The target is a putative pre-16S rRNA nuclease from a Candidatus Saccharibacteria bacterium.

Target sequence: MTQREYILGIDYGAQRVGVAVAHEVARLPRPLQTLKNDGSLMQQLEVLVNQESVARIVVGVPRNMDGSSSEQSSACEAFANELGGRVDVPVQTFDETLSSVEAEAALKRIGKPYSKPDIDAMAASLILERYITEGANA

Starting nanobody, numbered sequentially: EVQLQASGGGLVQPGGSLRLSCAASGITFSDYWMSWYRQAPGKQREVVATISIVGYAFYQDSVEGRFTISRDMAKNTVYLQMNSLKPEDTAVYFCNAYELGKSGNEYWGQGTQVTVSS

Computed backbone of the complex, before any changes:
């Protein structure tokens, strides 16, 4: 019997996709990895869903300050819809305004060396932190 | 108004212990990454320990295993327990609050001096 106990968080970008995980019960998000946004992306995500025992996926959607959509928010929604057709777990969107500046600020406060791909994975982890604290109707 | 008040510094011999406290007002920890920084004379301010909004702790390599960051949600206070102190830990220690999702909103407490001397 396979138990699915993790939430996968995604920071979708035009060139790179940041990925993070958090256990449903422990609720401690961590960055997992950064994937190249190329023709293999969906296959890699399908593999991650199985390998990490994922129960559901959260895709961050950045919106304008007035709540309106942008080209990036539309791209994130289209990505979430396509992913939902590829995997057998729920895929939802989560409105957030986190930036690479905030992700890098968090990495600086961790105090360890990091590279540019680490910023993308951290952004995904922060999406999960926000989702857990704001969106979990507990 | 956000205010951070750090205390607990002092003079201690090598191998000794101190506990720093940072009492916060005007914030709740659910929105803030809380950190301890230190600045030695002639050096740049550096992060020592950080606790995320979900309570996950991170440490500078030189203090890991010796220092513990924690928080008391009821007292709205962040602590830094410093054990096995070394002369190189001598610095002014600062409490920091970073508001996640608010475009770099950041608050600093006044420093508290820690001196480790034989």
């Amino acid at each position: 019997m396979t138990q699915r106990e993790y939430i996968l968080g995604i920071d979708y970008g035009a060139q790179r996709v940041g990925v993070a995980v958090a256990h449903e019960v422990a609720r401690l998000p961590r960055p997992l990895q950064t994937l190249k946004n190329d023709g293999s992306l969906m296959q890699q995500l399908e593999v991650l869903v199985n390998q990490e025992s994922v129960a559901r996926i959260v895709v961050g959607v950045p919106r304008n300050m007035d709540g309106s959509s942008s080209e990036q928010s539309s791209a994130c929604e289209a990505f979430a819809n396509e992913l939902g057709g590829r995997v057998d777990v729920p895929v939802q969107t989560f409105d957030e305004t986190l930036s690479s500046v905030e992700a890098e600020a968090a990495l600086k406060r961790i105090g360890k060396p990091y590279s540019k791909p680490d910023i993308d994975a951290m952004a995904a982890s922060l999406i999960l932190e926000r989702y857990i604290t704001e969106g979990a109707n507990a | 108004e956000v205010q951070l008040q750090a205390s607990g510094g002092g003079l201690v011999q090598p191998g000794g212990s101190l506990r720093l406290s940072c009492a916060a007002s005007g914030i709740t920890f659910s929105d803030y990454w809380m950190s301890w920084y230190r600045q030695a004379p002639g050096k740049q301010r550096e992060v020592v320990a950080t606790i995320s909004i979900v309570g996950y702790a991170f440490y500078q390599d030189s203090v890991e295993g010796r220092f513990t960051i924690s928080r008391d949600m009821a007292k709205n206070t962040v602590y830094l327990q410093m054990n096995s102190l070394k002369p190189e830990d001598t610095a002014v220690y600062f409490c920091n609050a970073y508001e996640l999702g608010k475009s770099g909103n950041e608050y600093w407490g006044q420093g508290t001096q820690v001196t480790v001397s034989s």

All structures and binding outcomes here were computed rather than measured.

The first mutant carried Thr50→Val in the binder's CDR2. Thr50 lay against the target's Arg109 and hydrogen-bonded to its backbone. The valine form was predicted to grip far less tightly. No reliable pose emerged, probably because valine matches threonine's shape but lacks its hydroxyl.

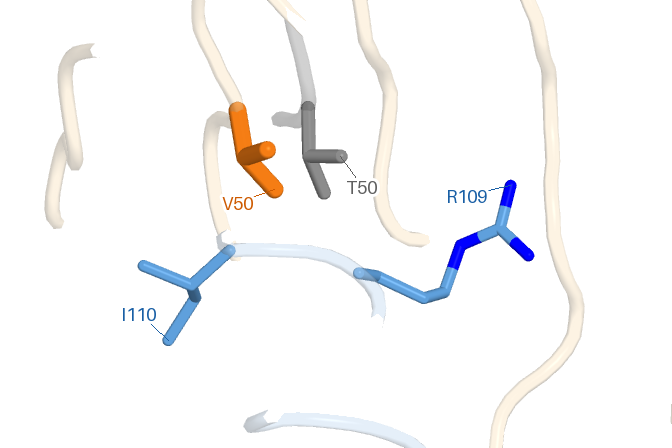
Thr50→Val beside target Arg109 and Ile110, with the old side chain gray, the new one orange and target residues blue. Dashes in these pictures mark polar contacts in a single prediction; the text counts only contacts that most of the models share.

Ser52→Asp and Ile53→Thr came together in CDR2. Ser52 grazed the target's Glu129, while Ile53 rested on Glu129 and Thr133. Binding was expected to fall sharply. The complex became uncertain, perhaps because aspartate repelled Glu129, though neither substitution was tested alone.

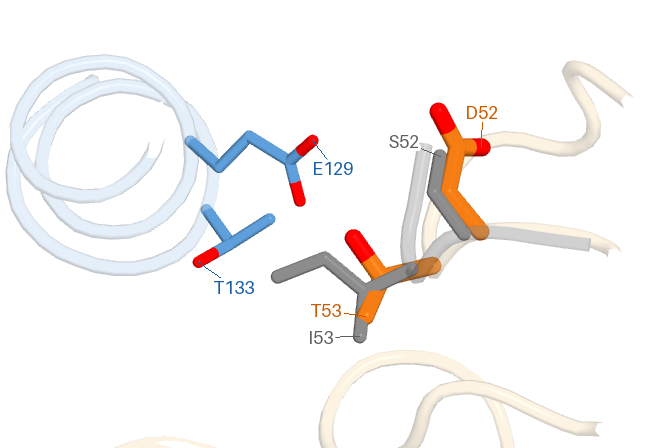
Ser52→Asp and Ile53→Thr on the earlier pose, near target Glu129 and Thr133.

Next came Trp33→Val in CDR1 and Glu106→Asp in CDR3. Trp33 covered the target's Ala106, Ile110, Leu126 and Glu129, hydrogen-bonding to the last, and Glu106 formed a salt bridge with target Arg109. The predicted effect on affinity was strongly detrimental. No dependable pose remained, and either shorter side chain may have fallen short of its partners.

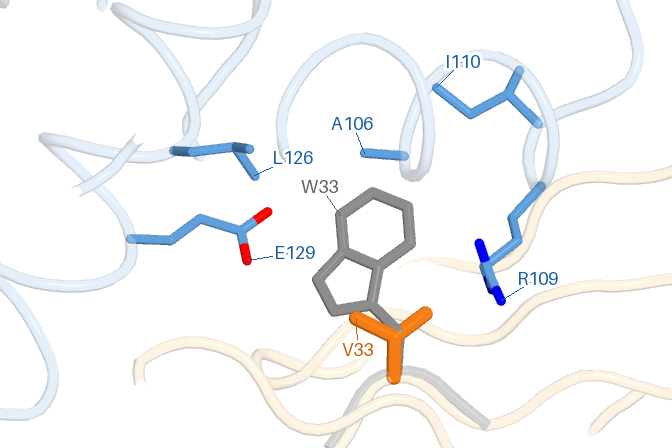
Trp33→Val on the earlier pose, among target Ala106, Arg109, Ile110, Leu126 and Glu129.

Ile53→His altered only the binder residue resting on the target's Glu129 and Thr133. This form was predicted to hold much more weakly. It had no convincing pose, suggesting that a flat, polar ring fitted poorly where a compact, branched side chain had been.

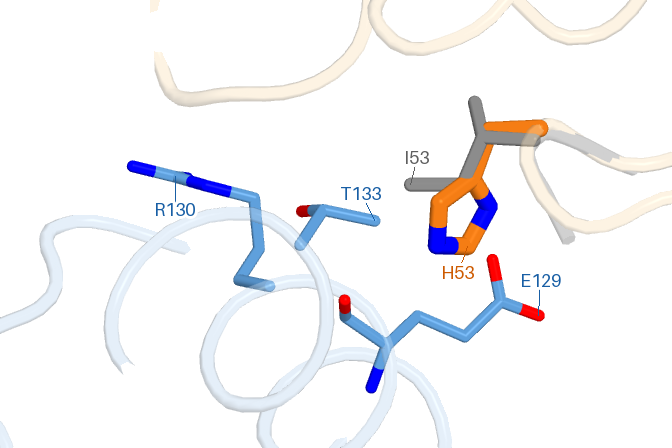
Ile53→His on the earlier pose, near target Glu129, Arg130 and Thr133.

Tyr98→Gln replaced a CDR3 ring that leaned on the target's Ala105 and Arg109. Binding was expected to drop steeply. The binder could not be placed with confidence, and flexible, polar glutamine probably offered too little nonpolar surface for this stretch of helix.

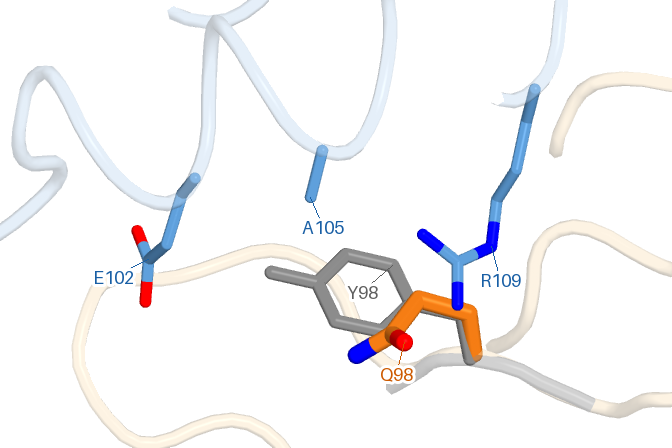
Tyr98→Gln on the earlier pose, facing target Glu102, Ala105 and Arg109.

Trp33→Met changed only the binder's tryptophan spanning target Ala106, Ile110, Leu126 and Glu129. The computed effect on affinity was severely detrimental. The pose was unresolved. Although hydrophobic, methionine presumably could replace neither the broad ring nor its hydrogen bond to Glu129.

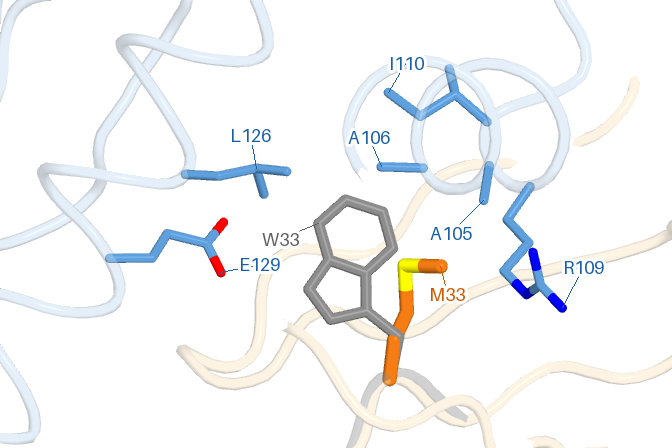
Trp33→Met on the earlier pose, with target Ala106, Ile110, Leu126 and Glu129 nearby.

Thr50→Ala trimmed the binder side chain that hydrogen-bonded to the backbone of target Arg109. The alanine form was predicted to grip far more loosely. Like valine, it gave no trustworthy pose, pointing to the hydroxyl that both lacked.

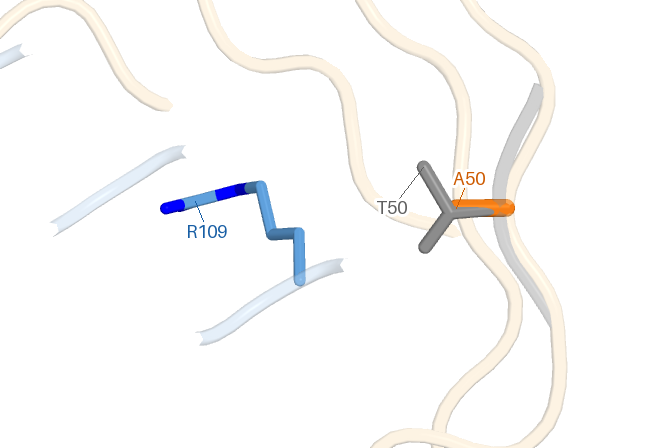
Thr50→Ala on the earlier pose, beside target Arg109.

Ile53→Ser was paired with Val54→Asn in CDR2. Ile53 touched the target's Glu129 and Thr133, and Val54 its Pro29 and Glu129. Binding was expected to decrease greatly. No clear pose formed, possibly because making both residues polar removed too much nonpolar packing.

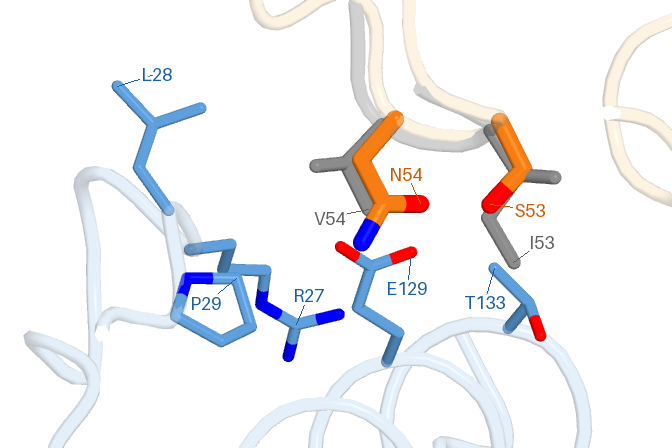
Ile53→Ser and Val54→Asn on the earlier pose, near target Pro29, Glu129 and Thr133.

In CDR3, Asn96→Ile accompanied Leu100→Val. Asn96 only brushed the target's Arg109, whereas Leu100 nestled against its Leu98, Leu126 and Arg130. The modelled effect on affinity was heavily detrimental. The binder's placement became unreliable. Valine may have been too short, but Ile96 could also have been responsible.

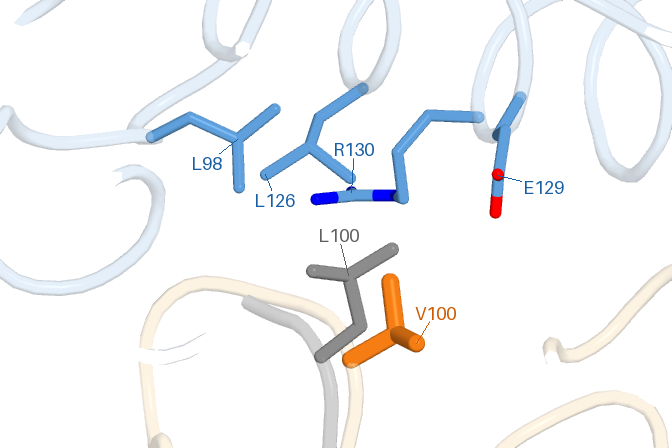
Leu100→Val on the earlier pose, facing target Leu98, Leu126, Glu129 and Arg130.

Ser52→Met lengthened the CDR2 residue that just reached the target's Glu129. This form was predicted to grip much more tightly and became the best design so far. Met52 packed against the target's Leu28, Pro29 and Glu129, apparently filling a largely nonpolar space that serine had left open. Hydrogen bonds also appeared between the binder's Val54 backbone and Glu129, and between its Tyr98 and the backbone of target Glu102.

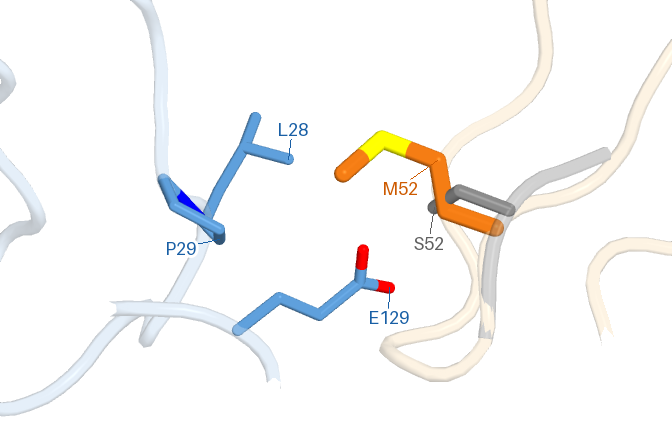
Ser52→Met with target Leu28, Pro29 and Glu129.

With Met52 carried forward, Tyr98→Leu removed the CDR3 ring that contacted target Ala105 and Arg109 and hydrogen-bonded to the Glu102 backbone. Binding was expected to decline sharply. No credible pose was found, suggesting that, with these neighbours, leucine could not replace the ring's packing and hydrogen bond.

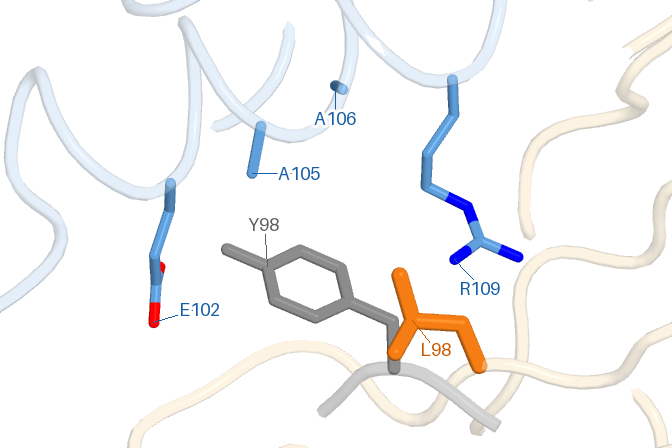
Tyr98→Leu beside target Glu102, Ala105, Ala106 and Arg109.

The next mutant combined Ile53→Thr in CDR2 with Gly101→Ser in CDR3. Ile53 lay on the target's Glu129 and Thr133, its backbone hydrogen-bonding to Glu129, while Gly101 skimmed target Glu96, Leu98 and Glu102. Little effect on affinity was predicted, and neither substitution was kept. Thr53 added a side-chain hydrogen bond to Glu129, Ser101 stayed peripheral, and the binder's Lys102 met target Thr97. However, the packing at binder positions 53 and 54 and Val54's hydrogen bond disappeared, so gains and losses may have cancelled. Threonine's tolerance here hinted that Asp52 had been the earlier problem.

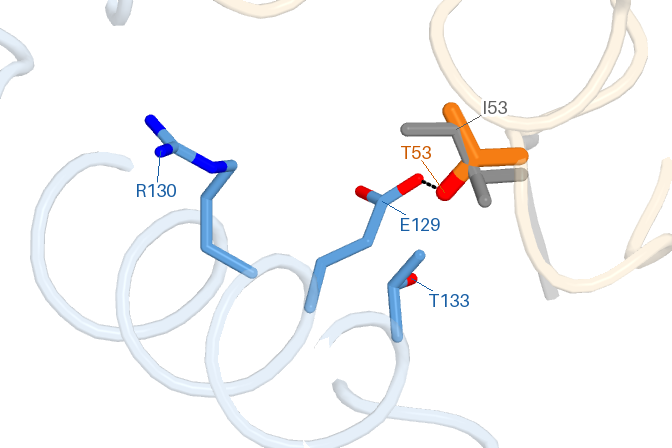
Ile53→Thr near target Glu129, Arg130 and Thr133.

Leu100→Ile reshaped the CDR3 residue that now touched the target's Leu126, Glu129 and Arg130. The isoleucine form was predicted to hold more tightly and became the best design so far. Ile100 retained Leu126 and Arg130, and the binder's Gly101 backbone gained a hydrogen bond to target Glu102. Against that, Tyr98 lost its hydrogen bond, Trp33 lost a contact with target Arg109, and the binder's Lys102 approached the like-charged Arg130. Branching nearer the backbone may have settled the loop, but the contacts alone did not explain the gain.

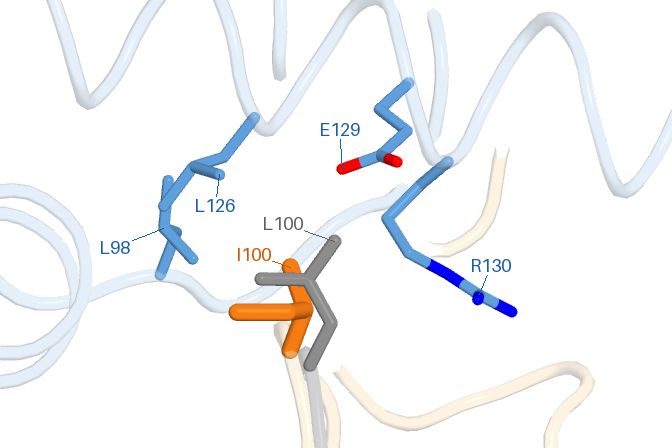
Leu100→Ile among target Leu98, Leu126, Glu129 and Arg130.

On the design with Met52 and Ile100, Phe58→Tyr in CDR2 joined Tyr98→Leu in CDR3. Phe58 rested on the target's Ile110, and Tyr98 on its Glu102, Ala105 and Arg109. Binding was expected to increase, and both substitutions entered the best design so far. Tyr58 stayed on Ile110, while Leu98 packed against Ala105, Ala106 and Arg109. The binder's Lys102 backbone hydrogen-bonded to target Glu96 as Gly101's bond vanished. Leucine may have suited the two alanines once its surroundings had changed, though neither substitution could be credited alone.

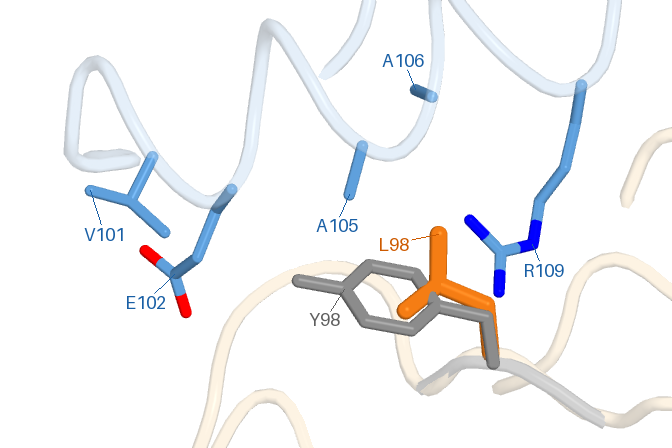
Tyr98→Leu with target Glu102, Ala105, Ala106 and Arg109.

Tyr58→Asn and Leu98→Tyr then changed the binder's contacts with target Ile110 and with Ala105, Ala106 and Arg109, respectively. The predicted effect on affinity was strongly detrimental. No firm pose emerged. Because Tyr98 had already worked alongside Ile100, losing the ring against Ile110 was the likelier cause.

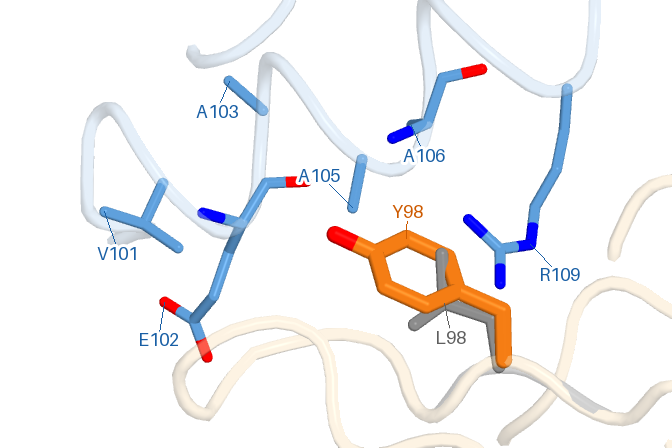
Leu98→Tyr on the earlier pose, near target Glu102, Ala105, Ala106 and Arg109.

Ile100→Leu restored the original CDR3 residue where isoleucine met the target's Leu126 and Arg130. This form was predicted to grip far less tightly. Leu100 touched only Leu126, and the binder's Lys102 lost its bond to target Glu96. Both mutants with leucine at binder positions 98 and 100 fared badly, suggesting that Leu98 depended on Ile100.

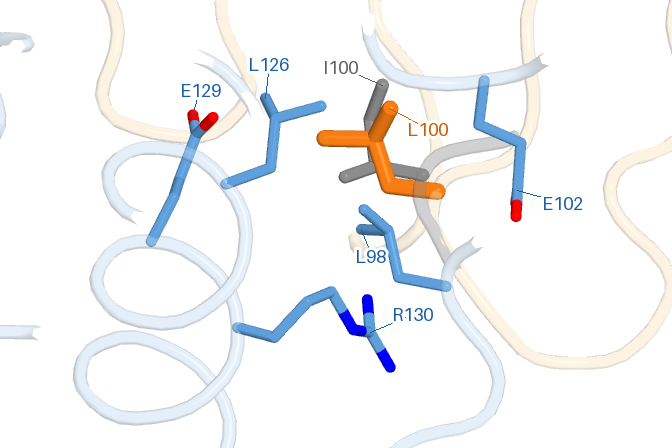
Ile100→Leu among target Leu98, Glu102, Leu126, Glu129 and Arg130.

The best design overall carried Ser52→Met, Phe58→Tyr, Tyr98→Leu and Leu100→Ile. It had a confidently modelled interface and was predicted to bind far better than the starting nanobody.

Final sequence: EVQLQASGGGLVQPGGSLRLSCAASGITFSDYWMSWYRQAPGKQREVVATIMIVGYAYYQDSVEGRFTISRDMAKNTVYLQMNSLKPEDTAVYFCNALEIGKSGNEYWGQGTQVTVSS

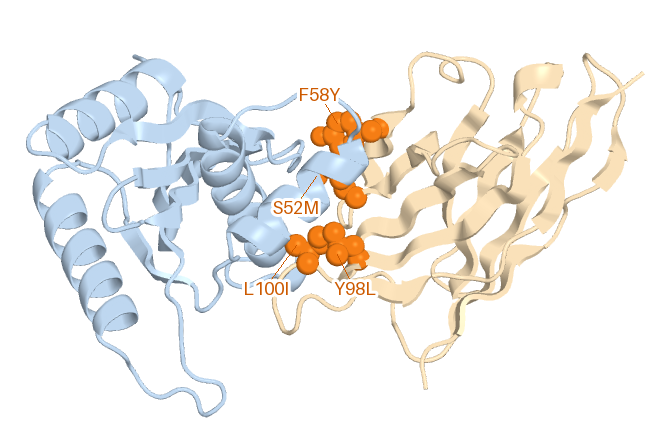
The final complex, with the target pale blue, the binder pale orange and the changed side chains as orange spheres.

For this target, the predictions favor nonpolar packing anchored by polar contacts to its Arg109 and Glu129. On the binder, that means Trp33's broad ring across the target's helices, Thr50's hydroxyl at the Arg109 backbone, and probably Glu106's salt bridge to the same arginine. They also favor a long hydrophobic side chain at binder position 52 reaching target Leu28 and Pro29, compact branched residues at 53 and 54, and an aromatic at 58 against target Ile110. In CDR3, Ile100 against target Leu126 and Arg130 is preferred, with Leu98 favored only alongside it.

The predictions argue against shrinking Trp33, removing the hydroxyl at 50, placing histidine at 53 or glutamine at 98, and pairing leucines at 98 and 100. Less certainly, they disfavor an acid at 52, a small polar residue at 58, and making both 53 and 54 polar.